The target is a bacterial SET domain-containing protein: MYAVETIEPGEIVEAHEEQPHVLVSESHVRQNWNAEQQRWFSEYAYPLTDEIFVSWSQDPEHWKPINHSCDPNSWLEGLNLVARRQIRAGEEITIDYGTFYNELMADFACACDSPECRMTIRGTDYMEPFMERYGDHVSDYVRTRRLLVRSQAVM
The starting binder is a nanobody, numbered straight along its chain: QVQLVESGGGSVQAGGSLRLSCAASGSISSIRFMGWFRQAPGKEREGVAALLAEVGYTYYANSVKGRFTVSLDNAKNTVYLQMNSLKPEDTALYYCAAVSEVVDYMVDPEEYDYWGQGTQVTVSA

Predicted starting complex, target first:
């Protein structure tokens, strides 16, 4: 996904409610979806709970994936994607997948060329100390999981 | 064994507001989705708004986004639909529905198991 015009910090890049999607359980996907659909799920699904996920439209006419960067120009504000810094027209829009991913998501290699690139993106990245750089700009799911990890570490 | 009872319907002029209520009773601990549906005369029942009760995730049909808000009061086991900036095309019989299974499409009436009897909303020009 690429910016058509300059986007200023805090402006909405992608409104969640405007994007075609369905809610599915992981078990429904495993039992009923074909291999292509399951790959789509493992790459782009958005966990709301450990069981229930947002699955975006697989039709490129209706939705296009937002790619990962370890130094992203966009991040989450609630369910919406907003600009983290100025995004110039023609610049690729990016998010750190660690801000919404969980363990059911596929690991993948990253070549974003950022000095901060962690080379491999994992469904467990939400647990890592570097996630502190994003503050509250993570999904509600990731925020809750991080709070649980911190609570268990103190206890 | 879930019972749903809607209330709050009525007549209002365009631009007005109404709040619908759906009181749930019975074996409600297993309910995962609750939704609001409507049916205008001569039309099929259509989804208006839905709620994933577990985390409060909400969904709205494009025709009502920004005007309608769904919310849950867990203490009263009641789901509300706040309807603002009402238009004549919002005139319909409004239904509350619930289901205990996860579905592919949150606003497909065939996915919902439990239904209220409906409450009429009439919006005059």
């Amino acid at each position: 996904m690429y910016a058509v015009e300059t986007i200023e910090p805090g402006e909405i890049v992608e409104a969640h409610e405007e994007q075609p999607h369905v809610l599915v359980s992981e078990s429904h996907v495993r039992q009923n979806w074909n291999a292509e659909q399951q790959r789509w799920f493992s790459e782009y699904a958005y966990p709301l709970t450990d069981e229930i996920f947002v699955s975006w439209s697989q039709d490129p006419e209706h939705w296009k994936p937002i790619n990962h960067s370890c130094d992203p120009n966009s991040w989450l504000e609630g369910l919406n994607l907003v600009a983290r810094r100025q995004i110039r027209a023609g610049e690729e829009i990016t998010i750190d997948y660690g801000t919404f991913y969980n363990e059911l998501m596929a690991d993948f290699a990253c070549a974003c060329d950022s000095p901060e690139c962690r080379m491999t993106i994992r469904g467990t990245d939400y647990m890592e100390p570097f996630m502190e750089r994003y503050g509250d700009h993570v999904s509600d799911y990731v925020r809750t999981r991080r709070l649980l990890v911190r609570s268990q570490a103190v206890m | 064994q879930v019972q749903l009872v809607e209330s709050g319907g009525g007549s209002v002029q365009a631009g007005g507001s109404l709040r619908l209520s759906c009181a749930a009773s019975g074996s409600i601990s297993s309910i995962r989705f609750m939704g609001w549906f409507r049916q205008a005369p001569g039309k099929e029942r259509e989804g208006v708004a839905a709620l994933l009760a577990e985390v409060g995730y909400t969904y709205y049909a494009n025709s009502v986004k920004g005007r309608f808000t769904v919310s849950l009061d867990n203490a009263k086991n009641t789901v509300y639909l706040q309807m603002n900036s009402l238009k004549p095309e919002d005139t319909a019989l409004y239904y509350c529905a619930a289901v205990s299974e996860v579905v592919d499409y949150m606003v497909d009436p065939e996915e919902y198991d439990y239904w209220g009897q409906g409450t009429q909303v009439t919006v005059s020009a």
Everything here about structure and binding is computed by models, not measured, and none of it should be taken as an experimental finding.

Problem. Take a mutant with three changes: F33Y in CDR1, Y57D in CDR2 and V103A in CDR3. In the parent, binder Y57 hydrogen-bonds to target H16 and H21 and nestles against H16, L23, L48, V54 and L79. F33 and V103 have no steady contact. What is the predicted effect on binding?

Solution. Decline, and a large one. The model settles on no reliable placement for the mutant, so its new contacts can't be read. A likely factor is that aspartate, small and charged, is a poor match for the greasy residues around Y57, though three changes came together. The parent stays.

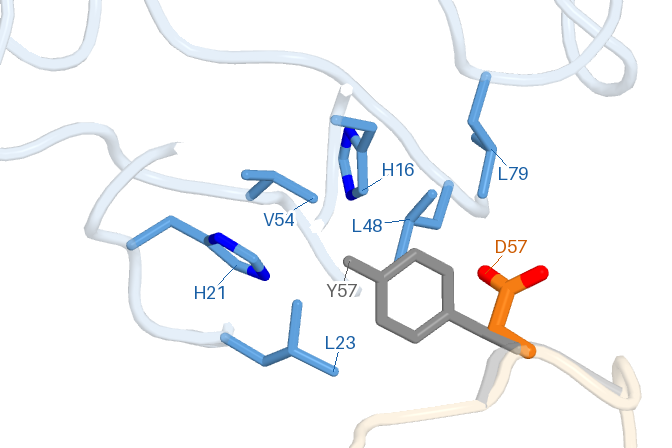
Y57D laid onto the earlier design's pose, with the old side chain gray, the new one orange and target residues H16, H21, L23, L48, V54 and L79 blue. Only one of the repeated predictions is pictured each time, with dashes for its possible hydrogen bonds; the text follows the consensus of the predictions, so the two can differ.

Problem. Now F33I + L52W + D104Y. L52, in CDR2, sits against target I52. D104, in CDR3, hydrogen-bonds to H28 and lies against it. F33 still has no steady contact. True or false: the mutant is predicted to be a weaker binder.

Solution. True, and much weaker. Again the predicted pose is too uncertain to give contacts. D104Y removes a negative charge that could suit a histidine, which may contribute, but the trio can't be separated. The parent is unchanged.

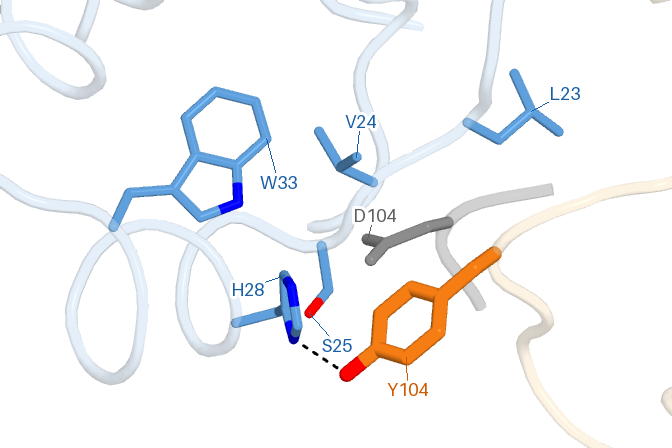
D104Y, with target residues L23, V24, S25, H28 and W33.

Problem. Try L52S + Y57D + V102T. L52 touches I52, V102 in CDR3 rests on S25 and I52, and Y57 holds the broad contact already described. Can this mutant be regarded as beneficial for predicted engagement of the target?

Solution. No, it is predicted to be strongly detrimental. No trustworthy pose emerges. All three replacements are more polar than what they replace, so the likely cost is lost greasy contact, shared among them in unknown proportion. The parent carries on.

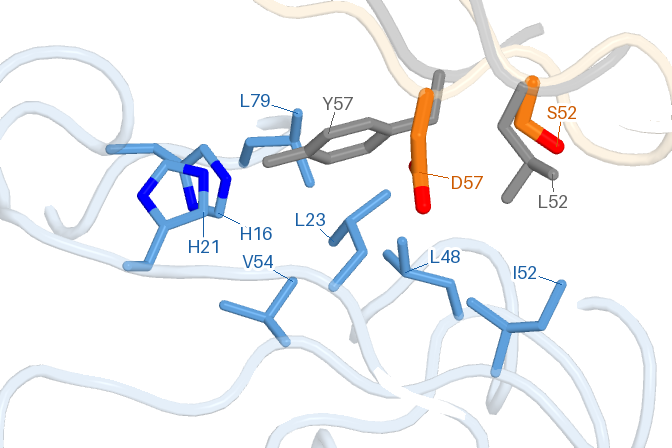
Y57D and L52S laid onto the earlier design's pose, with target residues H16, H21, L23, L48, I52, V54 and L79.

Problem. Next comes R32Y + Y57Q + V102F. R32, in CDR1, forms a salt bridge with target E51. Y57 and V102 make the contacts they made before. Is the mutant predicted to bind less well than the parent?

Solution. Yes, far less well. Its interface can't be modelled with confidence. Tyrosine has no positive charge to pair with E51, which may be part of the loss, but the other two changes could matter as much. The parent is kept.

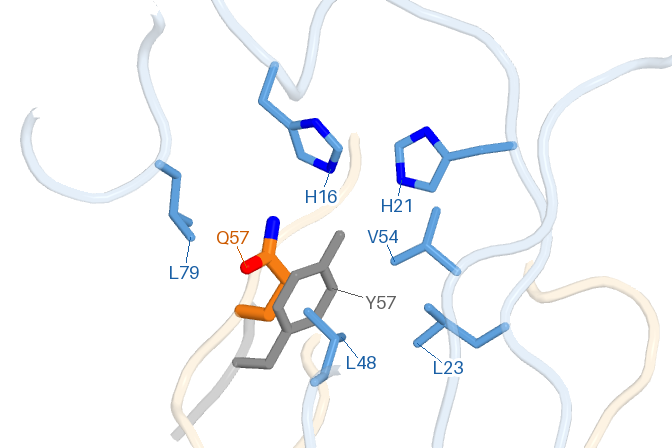
Y57Q, with target residues H16, H21, L23, L48, V54 and L79.

Problem. Consider Y57M + D104M + M106W. Y57 and D104 keep their roles in the parent, bonding to H16 and H21 and to H28 respectively, while M106 in CDR3 leans on L23. Describe the predicted binding consequence.

Solution. Decline, again large. The model offers no dependable new contacts. Methionine is greasy enough for the pocket around Y57 but lacks tyrosine's hydroxyl, so lost hydrogen bonding is a fair suspicion, not a proven cause. The parent remains.

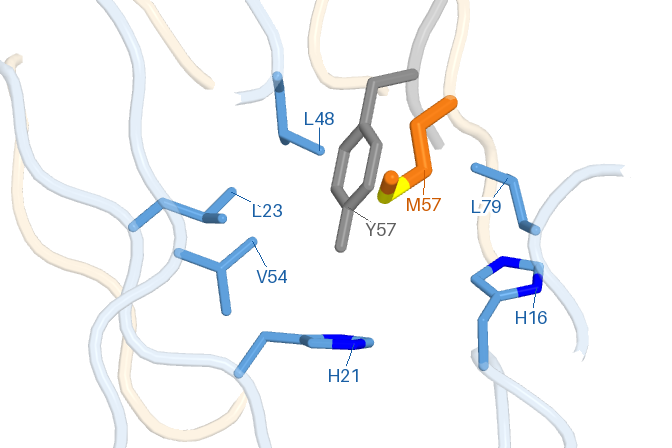
Y57M, with target residues H16, H21, L23, L48, V54 and L79.

Problem. Leave Y57 alone and make two other CDR2 changes, E54Y + Y59Q. E54 lies against target T49, and Y59 only grazes H21. True or false: this mutant is predicted to bind more weakly.

Solution. True, it is predicted to be weaker, though the drop is smaller than in the mutants so far. The pose is unclear. E54Y replaces a charged side chain with a bulky aromatic one beside T49, which may not suit the spot, but Y59Q can't be cleared on this evidence. The parent stands.

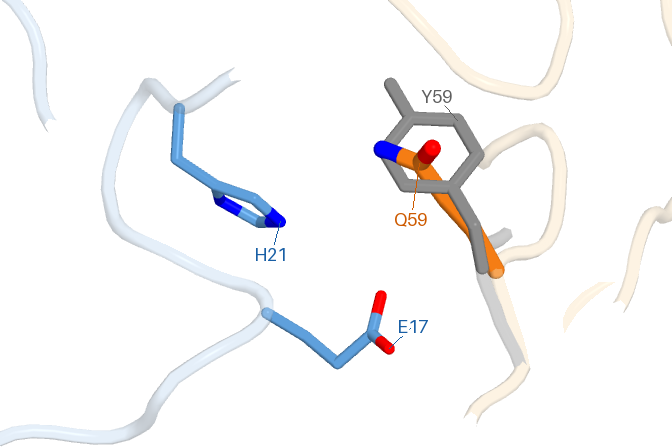
Y59Q, with target residues E17 and H21.

Problem. Here is F33E + Y57K + V103F. Only Y57 has firm contacts in the parent: its bonds to H16 and H21 and its greasy surroundings. Is the mutant beneficial for predicted engagement?

Solution. No, it is predicted to be severely detrimental, and its contacts can't be resolved. Lysine brings a positive charge to a largely greasy patch, a plausible source of trouble. F33E and V103F came along too, so the blame stays open. The parent is retained.

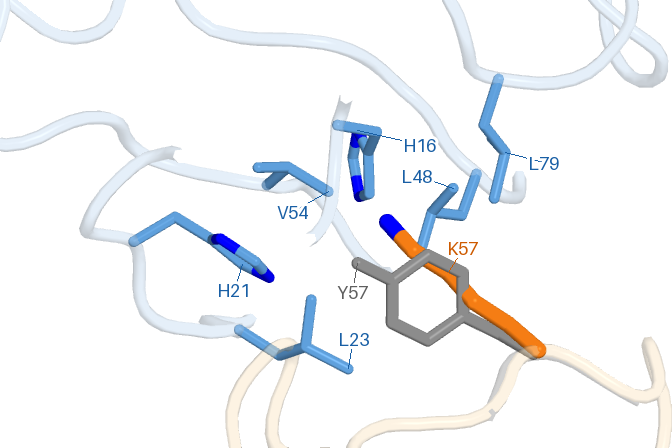
Y57K laid onto the earlier design's pose, with target residues H16, H21, L23, L48, V54 and L79.

Problem. Two neighbors in CDR3 change: D104P + Y105M. D104 bonds to H28 and lies against it, while Y105 just brushes V22. Is this mutant predicted to bind less well than the parent?

Solution. No, it is predicted to bind better. The contact with H28 gives way to a hydrogen bond between the backbones of P104 and L23, and M105 lightly touches H21 and V22. That new backbone bond may help, but the pair was never split. Both changes carry forward, so the parent now has P104 and M105.

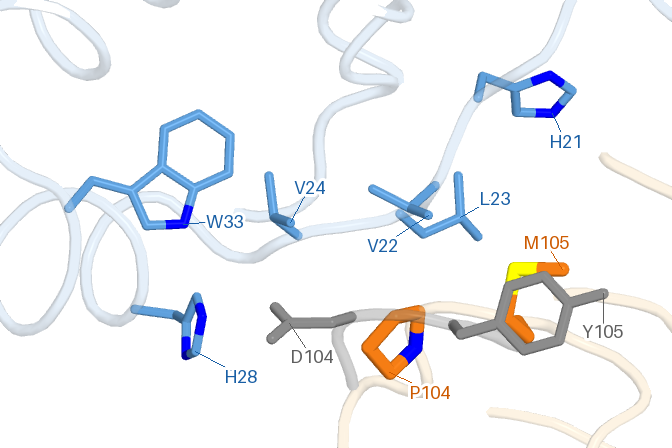
D104P and Y105M, with target residues H21, V22, L23, V24, H28 and W33.

Problem. On this new parent, make Y57F + P104W + M106F. Y57 now hydrogen-bonds to H21 alone and still packs among H16, L23, L48, V54 and L79. P104 has its backbone bond to L23, and M106 rests on L23. What is the predicted effect?

Solution. Decline, a large one, with no clear pose. Phenylalanine keeps the aromatic ring of Y57 and drops only the hydroxyl, so the missing hydrogen bond may count. The two CDR3 changes could equally be responsible. The parent keeps its place.

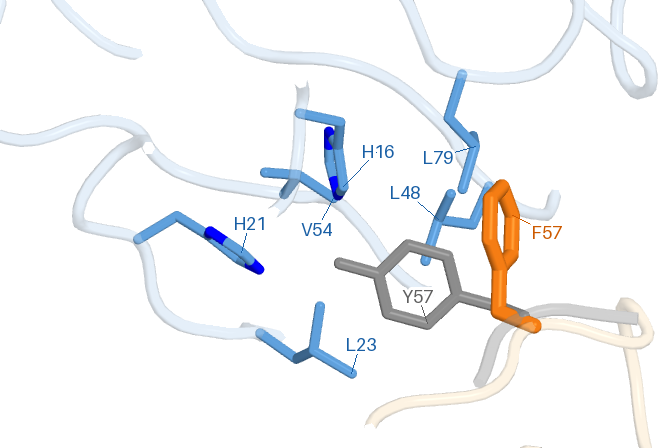
Y57F laid onto the earlier design's pose, with target residues H16, H21, L23, L48, V54 and L79.

Problem. Consider L52F + Y57G + V103W. L52 meets I52, Y57 has its usual wide contact, and V103 now grazes L23. True or false: the mutant is predicted to be a weaker binder.

Solution. True, by a wide margin, and the new interface is unreadable. Glycine has no side chain with which to replace tyrosine's contacts, probably a real cost. How much the larger residues at 52 and 103 add is unknown. The parent is unaltered.

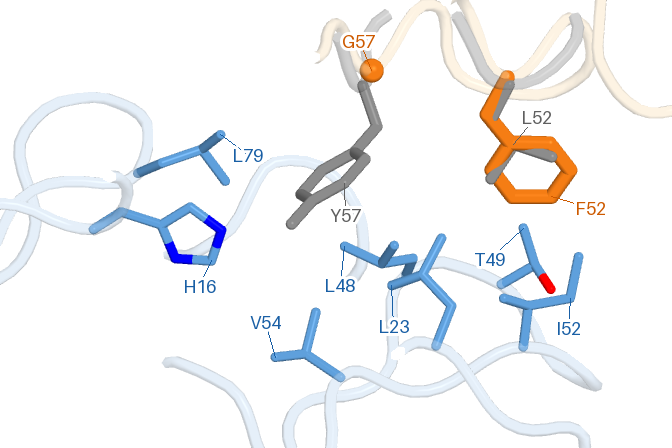
Y57G and L52F laid onto the earlier design's pose, with target residues H16, L23, L48, T49, I52, V54 and L79.

Problem. What of R32H + Y57I + P104S? The parent's R32 pairs with E51, Y57 has its bond to H21 and its greasy neighbors, and P104 has its backbone bond to L23. Can the mutant be regarded as beneficial in the model's eyes?

Solution. No, it is predicted to be strongly detrimental, without a pose firm enough to interpret. Isoleucine is greasy but can't hydrogen-bond through its side chain, which may hurt at position 57. Three contact residues changed together, so no single culprit emerges. The parent holds.

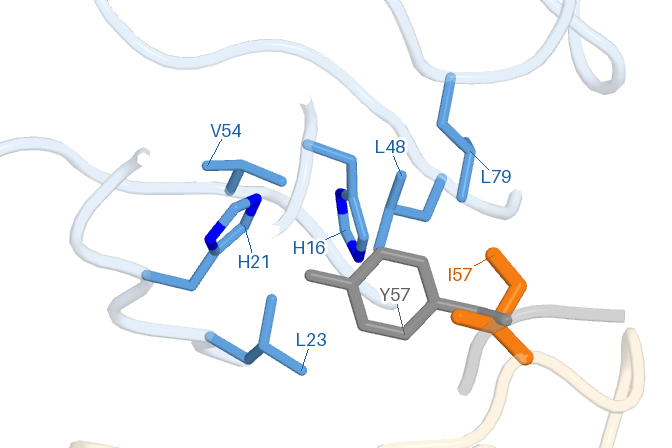
Y57I, with target residues H16, H21, L23, L48, V54 and L79.

Problem. Y57 is spared in R32E + E54S + V103I. R32 has its salt bridge to E51, E54 touches T49, and V103 grazes L23. Is this mutant predicted to bind less well than the parent?

Solution. Yes, far less well, and its contacts remain uncertain. R32E sets a negative side chain where a positive one faced the negative E51, so repulsion is a reasonable inference. The other two changes still share the suspicion. The parent is kept.

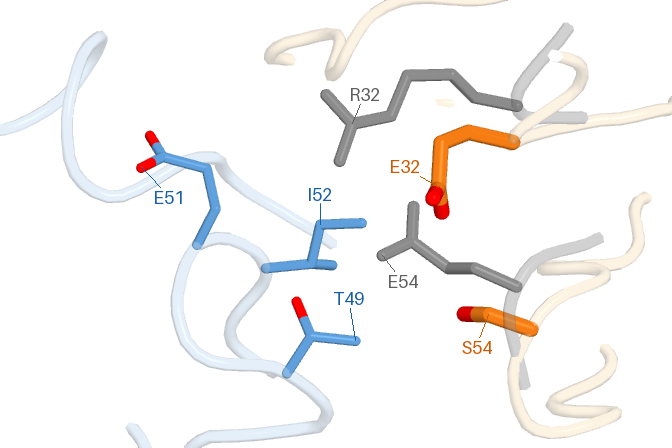
R32E and E54S, with target residues T49, E51 and I52.

Problem. Now A53I + Y59Q in CDR2 and V107I in CDR3. None of the three parent residues has a steady contact with the target. Describe the predicted binding consequence.

Solution. Improvement. Yet the new residues have no steady contact either, so the contacts don't explain the gain, and it can't be assigned to any one change. Y59Q appeared earlier in a losing pair, a reminder that company matters. All three carry forward: the parent now has I53, Q59 and I107 as well as P104 and M105.

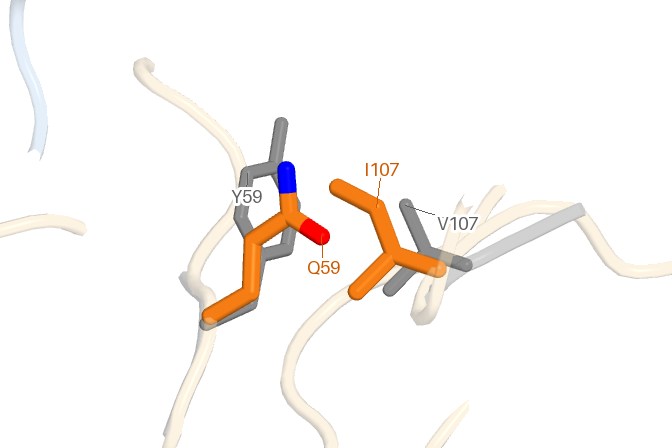
Y59Q and V107I, with no target residue close enough to be drawn.

Problem. Return to CDR2 with L52I + Y57E. In this parent L52 packs against L48 and I52, while Y57 bonds to H16 and H21 and touches H16, L23, L48 and L79. True or false: the mutant is predicted to bind more weakly.

Solution. True, much more weakly, with no settled pose. L52I keeps a greasy side chain of the same size, whereas Y57E puts a negative charge among greasy residues. The second looks the likelier problem, but neither was tested alone. The parent stays.

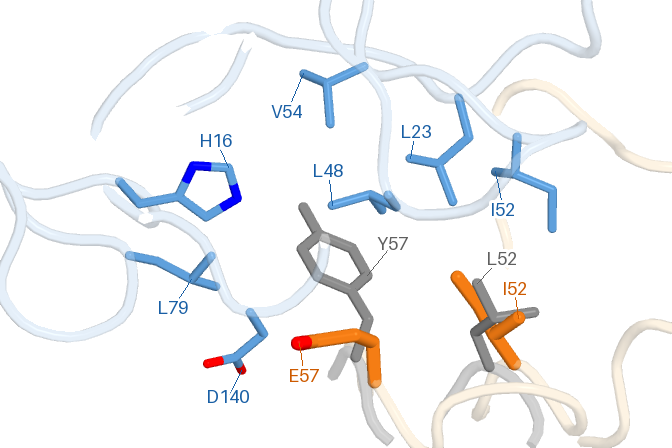
Y57E and L52I, with target residues H16, L23, L48, I52, V54, L79 and D140.

Problem. Try Y57M + V103Y. Y57 has the contacts just listed, and V103 grazes L23. Is the mutant beneficial for predicted engagement?

Solution. No, it is predicted to be heavily detrimental, and the model gives no firm contacts. As before, methionine lacks the hydroxyl that tyrosine offers H16 and H21, which may matter. The much larger side chain at 103 is another candidate. The parent is unchanged.

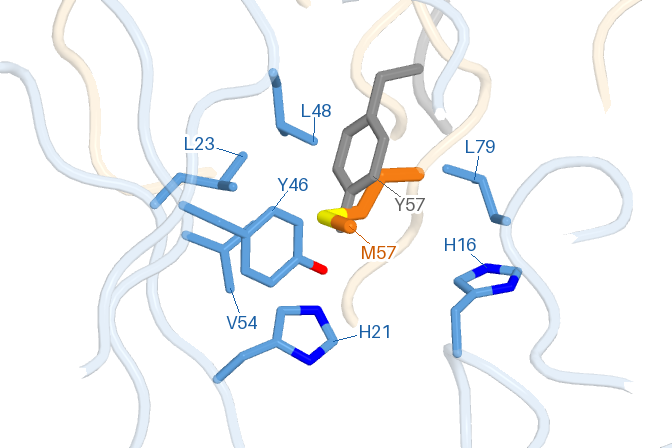
Y57M, with target residues H16, H21, L23, Y46, L48, V54 and L79.

Problem. Two gentle changes sit side by side in CDR3: V102I + V103L. V102 packs against V24, S25 and I52, and V103 grazes L23. Is the mutant predicted to bind less well than the parent?

Solution. Yes, far less well. This time the contacts can be read: I102 meets E51 and I52 but loses V24 and S25, while L103 still only grazes L23. The lost contacts may contribute, though they seem a thin explanation for so large a drop. The parent stays.

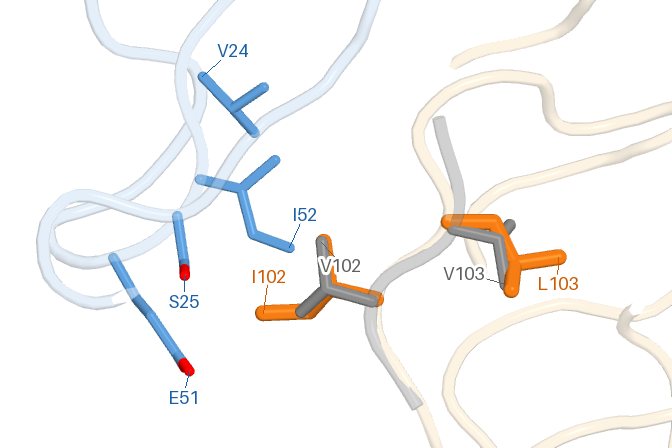
V102I and V103L, with target residues V24, S25, E51 and I52.

Problem. Last, R32Q + V103I + P104I. R32 has its salt bridge to E51, V103 grazes L23, and P104 packs on V22 as well as bonding backbone to backbone with L23. What is the predicted effect?

Solution. Decline, and a large one. Q32 merely brushes I52, and neutral glutamine can't replace the salt bridge, a probable part of the loss. I104 keeps the backbone bond but not the V22 contact. I103 still grazes L23, F33 gains contact with I52, and V102 loses V24. The parent is not replaced.

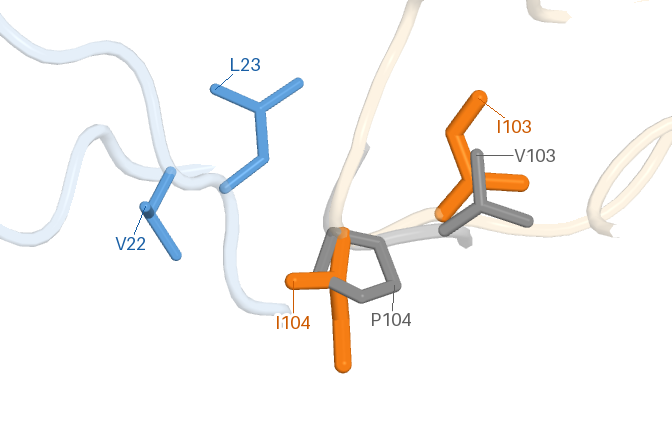
P104I and V103I, with target residues V22 and L23.

The parent left standing is the overall best, predicted to bind far better than the starting design, through an interface modelled with moderate confidence. It carries A53I, Y59Q, D104P, Y105M and V107I: QVQLVESGGGSVQAGGSLRLSCAASGSISSIRFMGWFRQAPGKEREGVAALLIEVGYTQYANSVKGRFTVSLDNAKNTVYLQMNSLKPEDTALYYCAAVSEVVPMMIDPEEYDYWGQGTQVTVSA

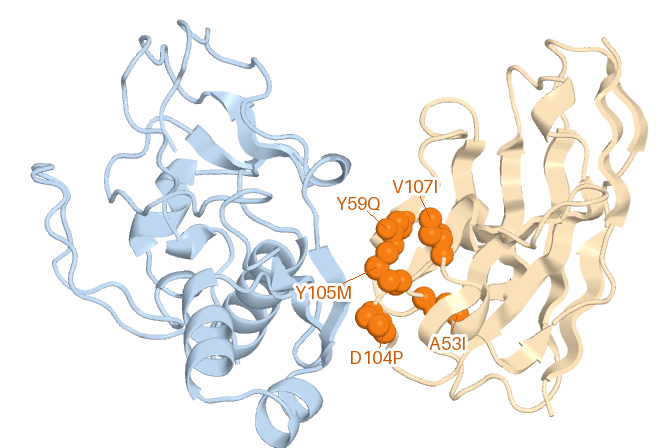
The whole final complex, target pale blue and binder pale orange, with the side chains that differ from the start as orange spheres.

What, then, does this target want from a binder? The predictions favor tyrosine at 57, with a ring for the greasy patch of L23, L48 and L79 and a hydroxyl for hydrogen bonding near H16 and H21. Acidic, basic, amide, greasy and absent side chains there all came with large predicted losses, though always alongside other changes.

They favor a positive charge at 32 to face E51, and modest greasy side chains at 52 and 102 near I52. At 104, proline, with its backbone bond to L23, outlasted tryptophan, serine and isoleucine. M106 against L23 and E54 beside T49 are also best left alone on present evidence, as is V103, despite its faint contact. V55 against T49 and K65 near E17 were never varied, so their worth is untested.

Positions 53, 59 and 107, away from steady contact, tolerated change together. Above all, the predictions advise against disturbing several contact residues at once, and such bundles can't show which change did the harm.